User: My target is a polyketide cyclase from Actinomycetes: MTRLTVSVQQRLAAPVEDIWAVIDDTARYAEWVDGVLEVTAHHGTATVGETYSEHNRTLGPLTTRSVWTVGTIEPHSLRVDSGTGFAPLHDMVNTFRFEPLGTAATLMTYRVDCRVGLGPLGRLLAPVLRSSLTGQFHRSMATLEDVVLAERGIDQAGG
My starting design is an 82-residue minibinder: SRPLTPEERAIKAEFDRLKPVFERKVEEKFGGSTDPRKELLLRLLQKAFDDVARAGGRPGVIEDALVNLQFLIEAVDILAAM

The predicted pose of the binder on its target:
Amino acid sequence: MTRLTVSVQQRLAAPVEDIWAVIDDTARYAEWVDGVLEVTAHHGTATVGETYSEHNRTLGPLTTRSVWTVGTIEPHSLRVDSGTGFAPLHDMVNTFRFEPLGTAATLMTYRVDCRVGLGPLGRLLAPVLRSSLTGQFHRSMATLEDVVLAERGIDQAGG
Amino acid sequence: SRPLTPEERAIKAEFDRLKPVFERKVEEKFGGSTDPRKELLLRLLQKAFDDVARAGGRPGVIEDALVNLQFLIEAVDILAAM
């Protein structure tokens, strides 16, 4: 089974604590994660061992239902979740990592590790899947930045 | 093998509807070709069909076969563009 890793970095023009506040709320993933159509079940703030469920767009018109388990939380630094329900992608591990760039910006890493099913076809499709996920991750982080900046504008009125 | 549940029968009916859709797309994009990717796609379809035919008594097999066929239909366009 072919292994697939996609890891993308992007600078967000927001403090890490503001970005983290959005990511920490698992109910909000449909606001910024490209391909999440709806969070269908959750326990609010991410807690190690708890799950959240999504309705996801996968490829073209295809959709799936997925379940993520929160595995690792290092506040303002690292989030690791494991997921199921993404066939033909298996053993999904999603990682968000954050590095402050001073007090006003953050370097975010959005990474997924998985295995691609479909035997030899998975090997053939891996470069295309890698390219597609790379674009999705960039768009997600751009939307996350927009969400965070819009909330900062409201909270800091006149700022 | 056990009889299919009503839900499983509906999934199998969708699988059966999509099989000729896949076959037509493969022919449209790779027709007349000796491209090994055509043969690979048709082998993966045959595997999915065999899994559906043997599906009674094995949880999730029909569901997985349908998901794989749906993905294969989209994959034809991706491979043809490569």
């Amino acid at each position: 089974m072919t292994r697939l890793t996609v890891s993308v970095q992007q600078r967000l023009a927001a403090p890490v604590e503001d970005i983290w506040a959005v990511i920490d709320d698992t109910a909000r993933y449909a606001e910024w994660v490209d391909g999440v159509l709806e969070v269908t079940a959750h326990h609010g703030t991410a807690t190690v061992g708890e799950t959240y469920s999504e309705h996801n767009r996968t490829l073209g018109p295809l959709t799936t239902r997925s379940v993520w388990t929160v595995g690792t939380i290092e506040p303002h630094s690292l989030r690791v979740d494991s997921g199921t329900g993404f066939a033909p992608l298996h053993d999904m591990v999603n990682t968000f990592r954050f590095e402050p760039l001073g007090t006003a910006a953050t370097l975010m890493t959005y990474r997924v590790d998985c295995r691609v099913g479909l035997g030899p076809l998975g090997r053939l499709l891996a470069p295309v899947l890698r390219s597609s996920l790379t674009g999705q991750f960039h768009r997600s982080m751009a939307t996350l930045e927009d969400v965070v900046l819009a909330e900062r504008g409201i909270d800091q009125a006149g700022g | 093998s056990r009889p299919l549940t009503p839900e499983e029968r509906a999934i199998k009916a969708e699988f059966d509807r999509l099989k000729p859709v896949f076959e037509r797309k493969v022919e449209e994009k790779f027709g007349g070709s000796t491209d090994p990717r055509k043969e690979l796609l048709l082998r993966l379809l045959q595997k999915a069909f065999d899994d559906v035919a043997r599906a009674g008594g094995r949880p999730g097999v029909i569901e997985d076969a349908l998901v794989n066929l749906q993905f294969l239909i989209e994959a034809v366009d991706i491979l043809a563009a490569m």
How does it sit on the target?

Reply: Its second and third helices cover a largely hydrophobic patch. From helix 2, Arg37, Leu40 and Leu44 meet the target helix around Pro120, Leu121 and Leu124. Helix 3, from Val67 to Leu79, lies across target loops bearing Leu59, Leu62, Ala87, Pro88 and Leu118, and reaches target Leu125 and Val128. All structures here are predicted, and every verdict on binding is computed from their interfaces rather than measured.

User: Binder Gln70, in helix 3, rests against target Leu62. Would p.Gln70Leu hurt how this binder sticks?

Reply: Yes, it's predicted to hurt relative to the parent, meaning the best design so far. No reliable pose emerges, so contacts cannot explain why leucine fares poorly beside another leucine.

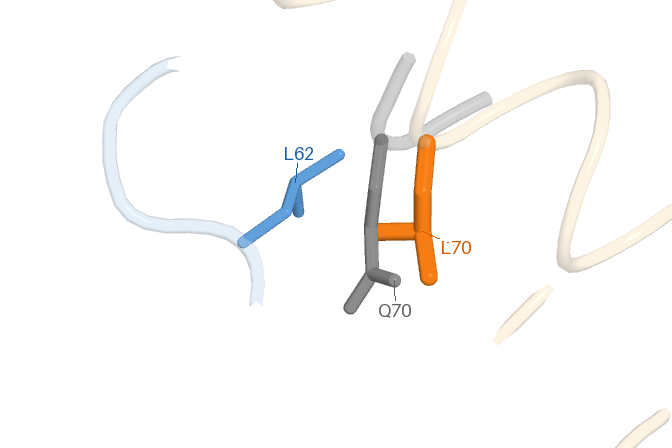
The p.Gln70Leu change beside target Leu62, with the old side chain gray, the new one orange and target residues blue. Each close-up shows one of several predicted models, with close polar atoms joined by dashes; only those that persist from model to model count as bonds in the text.

User: In helix 3, Val67 touches target Ala87 and Asn68 touches target Leu118. Up, down or flat: how does p.Val67Met + p.Asn68Phe affect binding?

Reply: Down, in the prediction, and the binder's placement becomes uncertain. Two larger side chains may crowd the target loops, though neither can be blamed alone.

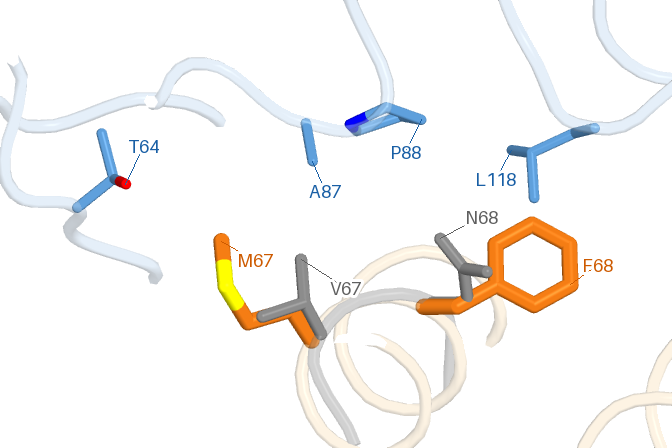
The p.Val67Met + p.Asn68Phe design laid onto the parent's pose, near target Thr64, Ala87, Pro88 and Leu118.

User: At that same contact with target Ala87, does p.Val67Ile give the target a stronger partner than the parent?

Reply: No, a roughly equivalent one is expected. Isoleucine still leans on Ala87, so its extra carbon apparently adds little. The parent stays.

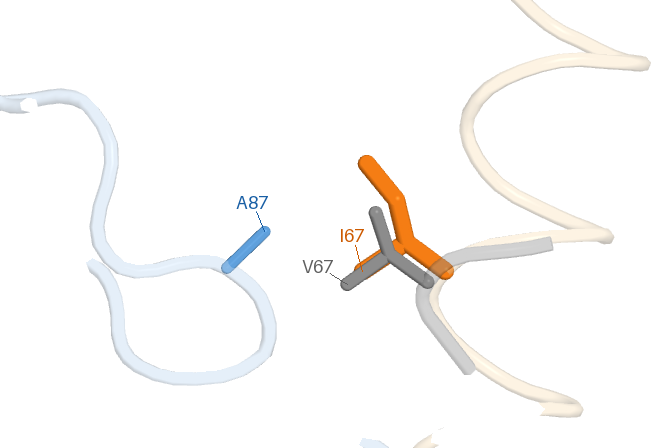
The p.Val67Ile change beside target Ala87.

User: Binder Gln70 meets target Leu62, while Glu74, a turn along, meets target Leu59, Pro61 and Leu62. Does p.Gln70Ala + p.Glu74Tyr compromise recognition?

Reply: Yes, predicted recognition suffers, with no dependable bound arrangement. Trimming one polar side chain and making the other aromatic may spoil the fit along this loop.

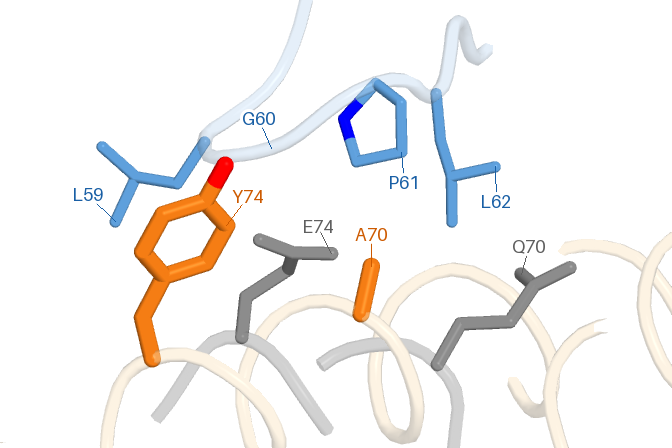
The p.Gln70Ala + p.Glu74Tyr changes along target Leu59, Gly60, Pro61 and Leu62.

User: Binder Leu40 lies against target Pro120 and Leu121, and Leu72 in helix 3 just grazes that Leu121. Categorise p.Leu40Asp + p.Leu72Lys: affinity-enhancing, affinity-reducing or affinity-neutral.

Reply: Affinity-reducing, as modelled, with no settled position on the target. Burying charge near target Leu121 could be costly, but the two effects cannot be separated.

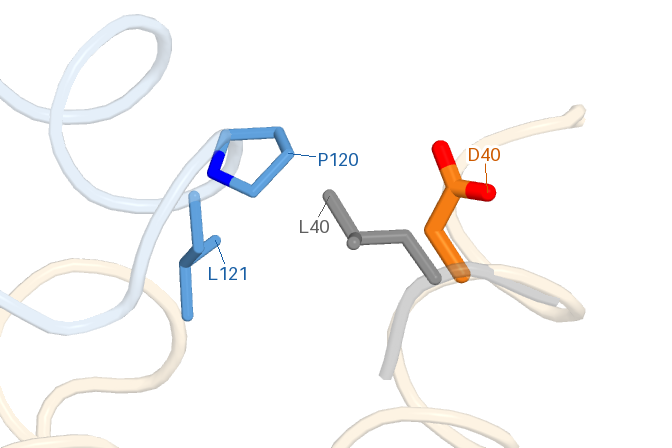
The p.Leu40Asp change laid onto the parent's pose, near target Pro120 and Leu121.

User: Phe71, in helix 3, nestles among target Leu59, Pro88, Leu118 and Leu125. Would p.Phe71Met hurt binding?

Reply: Yes, it's predicted to hurt, leaving the docking uncertain. Methionine is hydrophobic too, but its flexible chain probably fills this space less well than a flat ring.

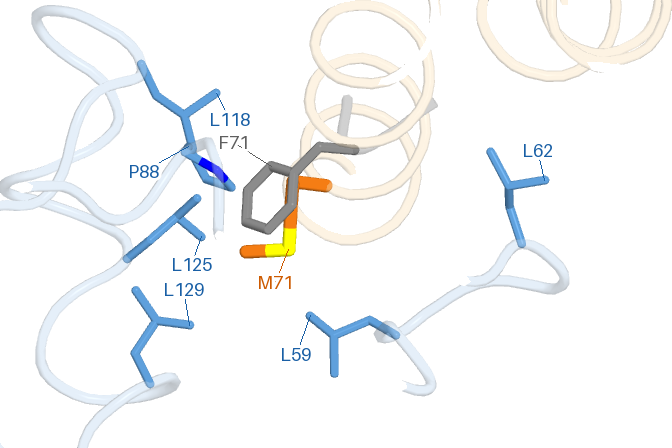
The p.Phe71Met change among target Leu59, Pro88, Leu118 and Leu125.

User: Binder Arg37 touches target Leu124, and binder Leu79 touches target Leu121, Leu124 and Leu125. Is binding up, down or flat with p.Arg37Pro + p.Leu79Arg?

Reply: Sharply down, by prediction, with no trustworthy complex. Proline may disturb helix 2, while arginine brings charge from helix 3 into a cluster of leucines. Either or both could be responsible.

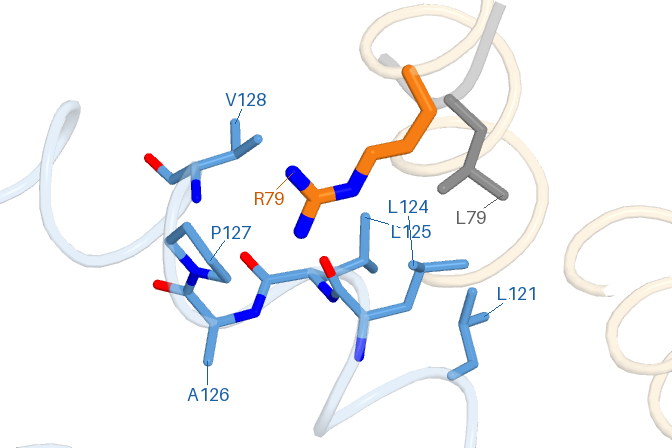
The p.Leu79Arg change laid onto the parent's pose, near target Leu121, Leu124, Leu125 and Val128.

User: Gly56, in helix 2, has no lasting contact with the target. Does p.Gly56Ala make a stronger partner?

Reply: No, it is computed to be about equivalent. Alanine generally suits helices, but it makes no steady contact either, which may be why little changes. The starting design remains the parent.

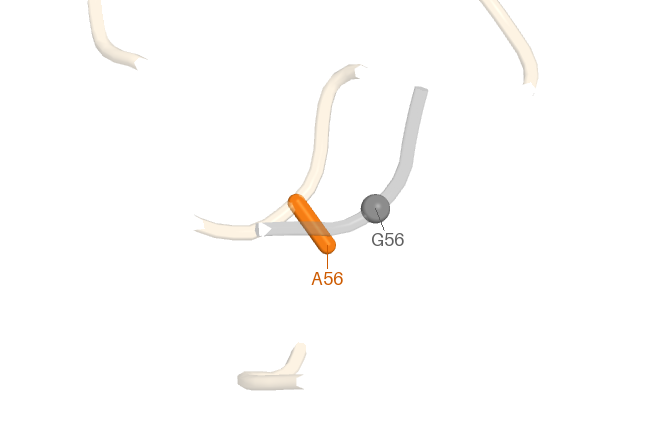
The p.Gly56Ala change, with no target residue close enough to draw.

User: Binder Phe71 sits among the target's leucines and Pro88, and binder Glu74 borders the target loop from Leu59 to Leu62. Does p.Phe71Tyr + p.Glu74Asp compromise recognition?

Reply: Yes, modelled recognition is compromised, and the binding geometry is unresolved. The added hydroxyl or the shorter acid might fit poorly, but this pair cannot show which.

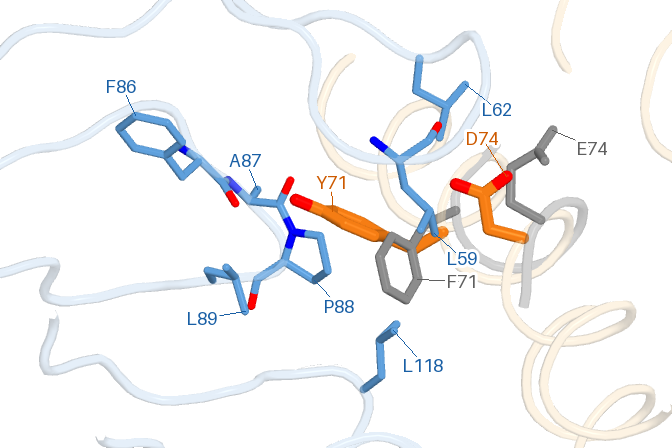
The p.Phe71Tyr + p.Glu74Asp design laid onto the parent's pose, near target Leu59, Leu62, Pro88 and Leu118.

User: Binder Gln70 and Glu74 both touch that loop, sharing target Leu62. Is p.Gln70Val + p.Glu74Met affinity-enhancing, affinity-reducing or affinity-neutral?

Reply: Affinity-reducing, the prediction says, and it offers no convincing pose. As with the earlier changes here, more hydrophobic side chains do not help, which suggests this edge of the interface prefers polar ones.

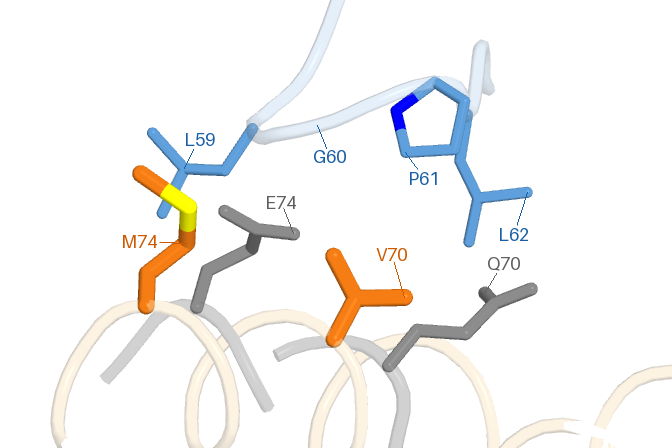
The p.Gln70Val + p.Glu74Met changes along target Leu59, Gly60, Pro61 and Leu62.

User: Would p.Phe71Tyr alone, altering the ring that touches target Leu59, Pro88, Leu118 and Leu125, hurt binding?

Reply: Yes, it's expected to hurt even with binder Glu74 intact. The binder cannot be placed reliably. A hydroxyl plausibly pays to shed water in these nonpolar surroundings without gaining a good partner.

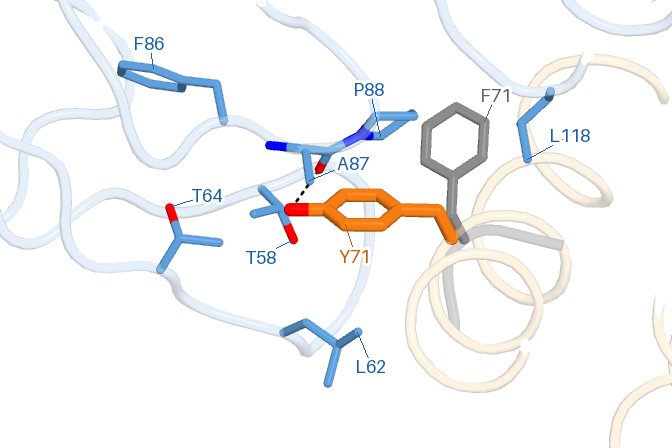
The p.Phe71Tyr change near target Leu62, Phe86, Pro88 and Leu118.

User: Back to binder Val67, which rests on target Ala87. Up, down or flat for p.Val67Ser?

Reply: Up, by a large predicted margin. Serine keeps the contact and adds a hydrogen bond to the Ala87 backbone. Binder Asp64 now also meets Ala87, and binder Phe71 reaches target Leu129. Meanwhile binder Arg37 leaves target Leu124, and binder Glu74 leaves target Pro61 and Leu62. A small hydroxyl probably anchors the loop in a way valine and isoleucine cannot. This design becomes the parent.

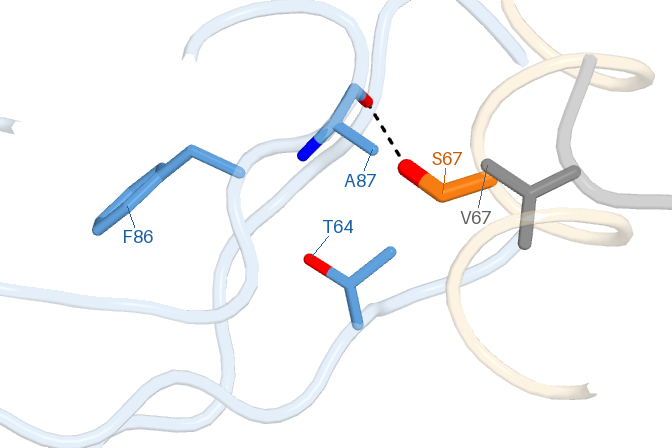
The p.Val67Ser change beside target Thr64, Phe86 and Ala87.

User: In this parent, Glu14 in helix 1 touches target Leu62, and binder Asn68 touches target Leu118. Does p.Glu14Met + p.Asn68Met compromise recognition?

Reply: Yes, predicted recognition weakens. Met14 has no steady hold on the target, and Met68 shifts to target Pro88. Binder Arg37, Leu41 and Leu79 pick up target Leu124, Leu121 and Leu125 respectively, so the contacts do not readily explain the decline, and neither change is isolated.

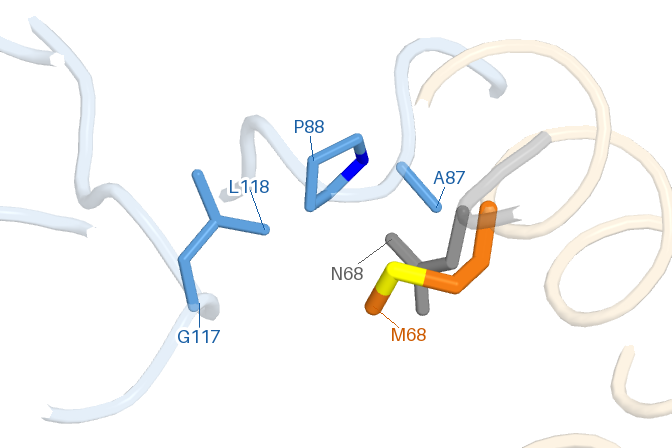
The p.Asn68Met change near target Ala87, Pro88, Gly117 and Leu118.

User: Categorise the effect on affinity of p.Asn68Thr, which replaces the same asparagine beside target Leu118.

Reply: About affinity-neutral, as computed. Thr68 meets target Pro88, and its backbone hydrogen-bonds to that of target Ala87. Binder Ser67 gains a hydrogen bond to target Thr64, and binder Arg37 and Leu41 reach target Leu124 and Leu121, but binder Phe71 loses target Leu125. Gains and losses may cancel, and the parent keeps Asn68.

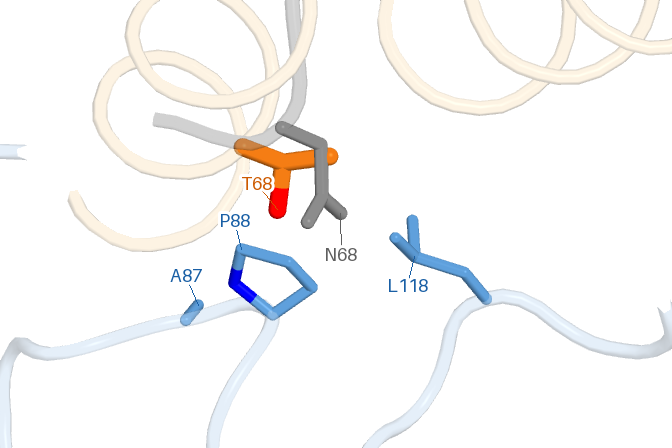
The p.Asn68Thr change near target Ala87, Pro88 and Leu118.

User: The parent's Phe71 contacts target Leu59, Pro88, Leu118, Leu125 and Leu129. Does p.Phe71Leu give the target a stronger partner?

Reply: No, a far weaker one is predicted, without a credible docked position. Leucine is probably too small to span this hollow. Together with methionine and tyrosine, it suggests a need for a full, nonpolar ring.

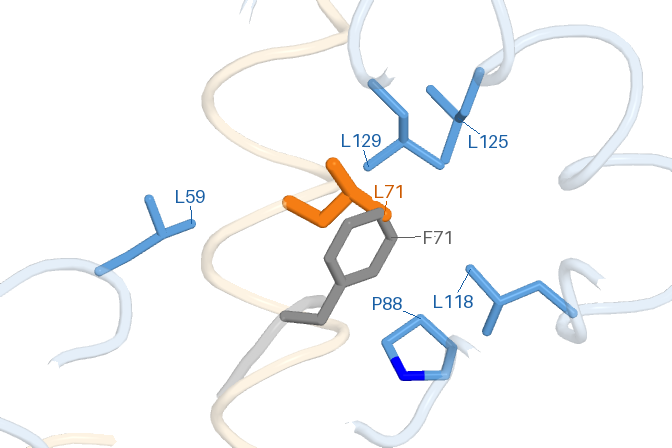
The p.Phe71Leu change among target Leu59, Pro88, Leu118, Leu125 and Leu129.

User: In helix 2, Leu40 touches target Pro120 and Leu121, while Ala48 makes no consistent contact. Would p.Leu40Arg + p.Ala48Gln hurt how the binder sticks?

Reply: No, it's actually predicted to help. Arg40 has no stable target contact, but Gln48 lies against target Leu118 and Leu121, and binder Leu44 trades target Leu118 for Pro120. Glutamine may reach surface that alanine cannot, while arginine may stay in water, though neither earns the credit alone. Both changes carry forward.

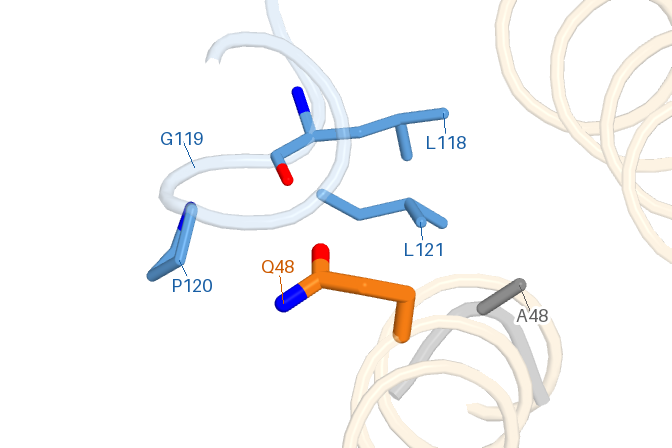
The p.Ala48Gln change, with the old binder laid onto the new pose, near target Leu118, Gly119, Pro120 and Leu121.

User: Which design is best overall?

Reply: The one carrying p.Leu40Arg + p.Ala48Gln + p.Val67Ser, which has a confidently modelled interface and is predicted to bind far better than the start: SRPLTPEERAIKAEFDRLKPVFERKVEEKFGGSTDPRKERLLRLLQKQFDDVARAGGRPGVIEDALSNLQFLIEAVDILAAM

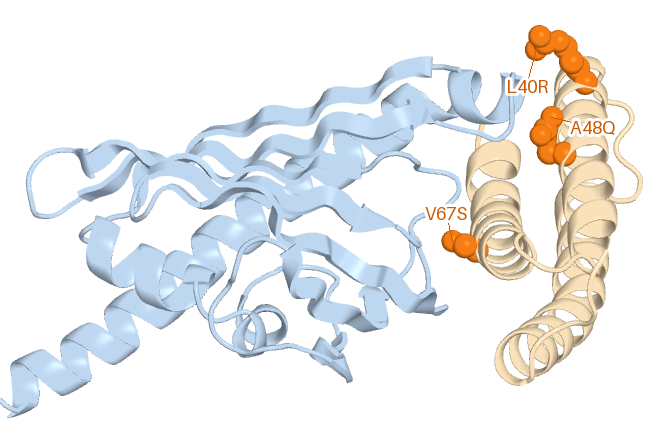
The whole final complex, target pale blue and binder pale orange, with side chains that differ from the start as orange spheres.

User: What does this target want from a binder?

Reply: The predictions favor phenylalanine at binder position 71, among the target's leucines and Pro88, and a small hydrogen-bonding serine at 67, facing the backbone of target Ala87. Around these, the best design keeps hydrophobic Leu44, Leu72, Ile78 and Leu79 against the target stretch from Leu118 to Val128, and pairs Gln48 with Arg40. Its edge stays polar: binder Gln70 hydrogen-bonds to the backbone of target Thr63, and binder Glu74 meets target Leu59 and Gly60. Asparagine and threonine serve about equally at binder position 68.

The predictions disfavor leucine, methionine or tyrosine at binder position 71, and leucine at 70. With less certainty, because the changes come in pairs, they also argue against replacing Glu74, large hydrophobic residues at 68, Asp40 with Lys72, and especially Pro37 with Arg79.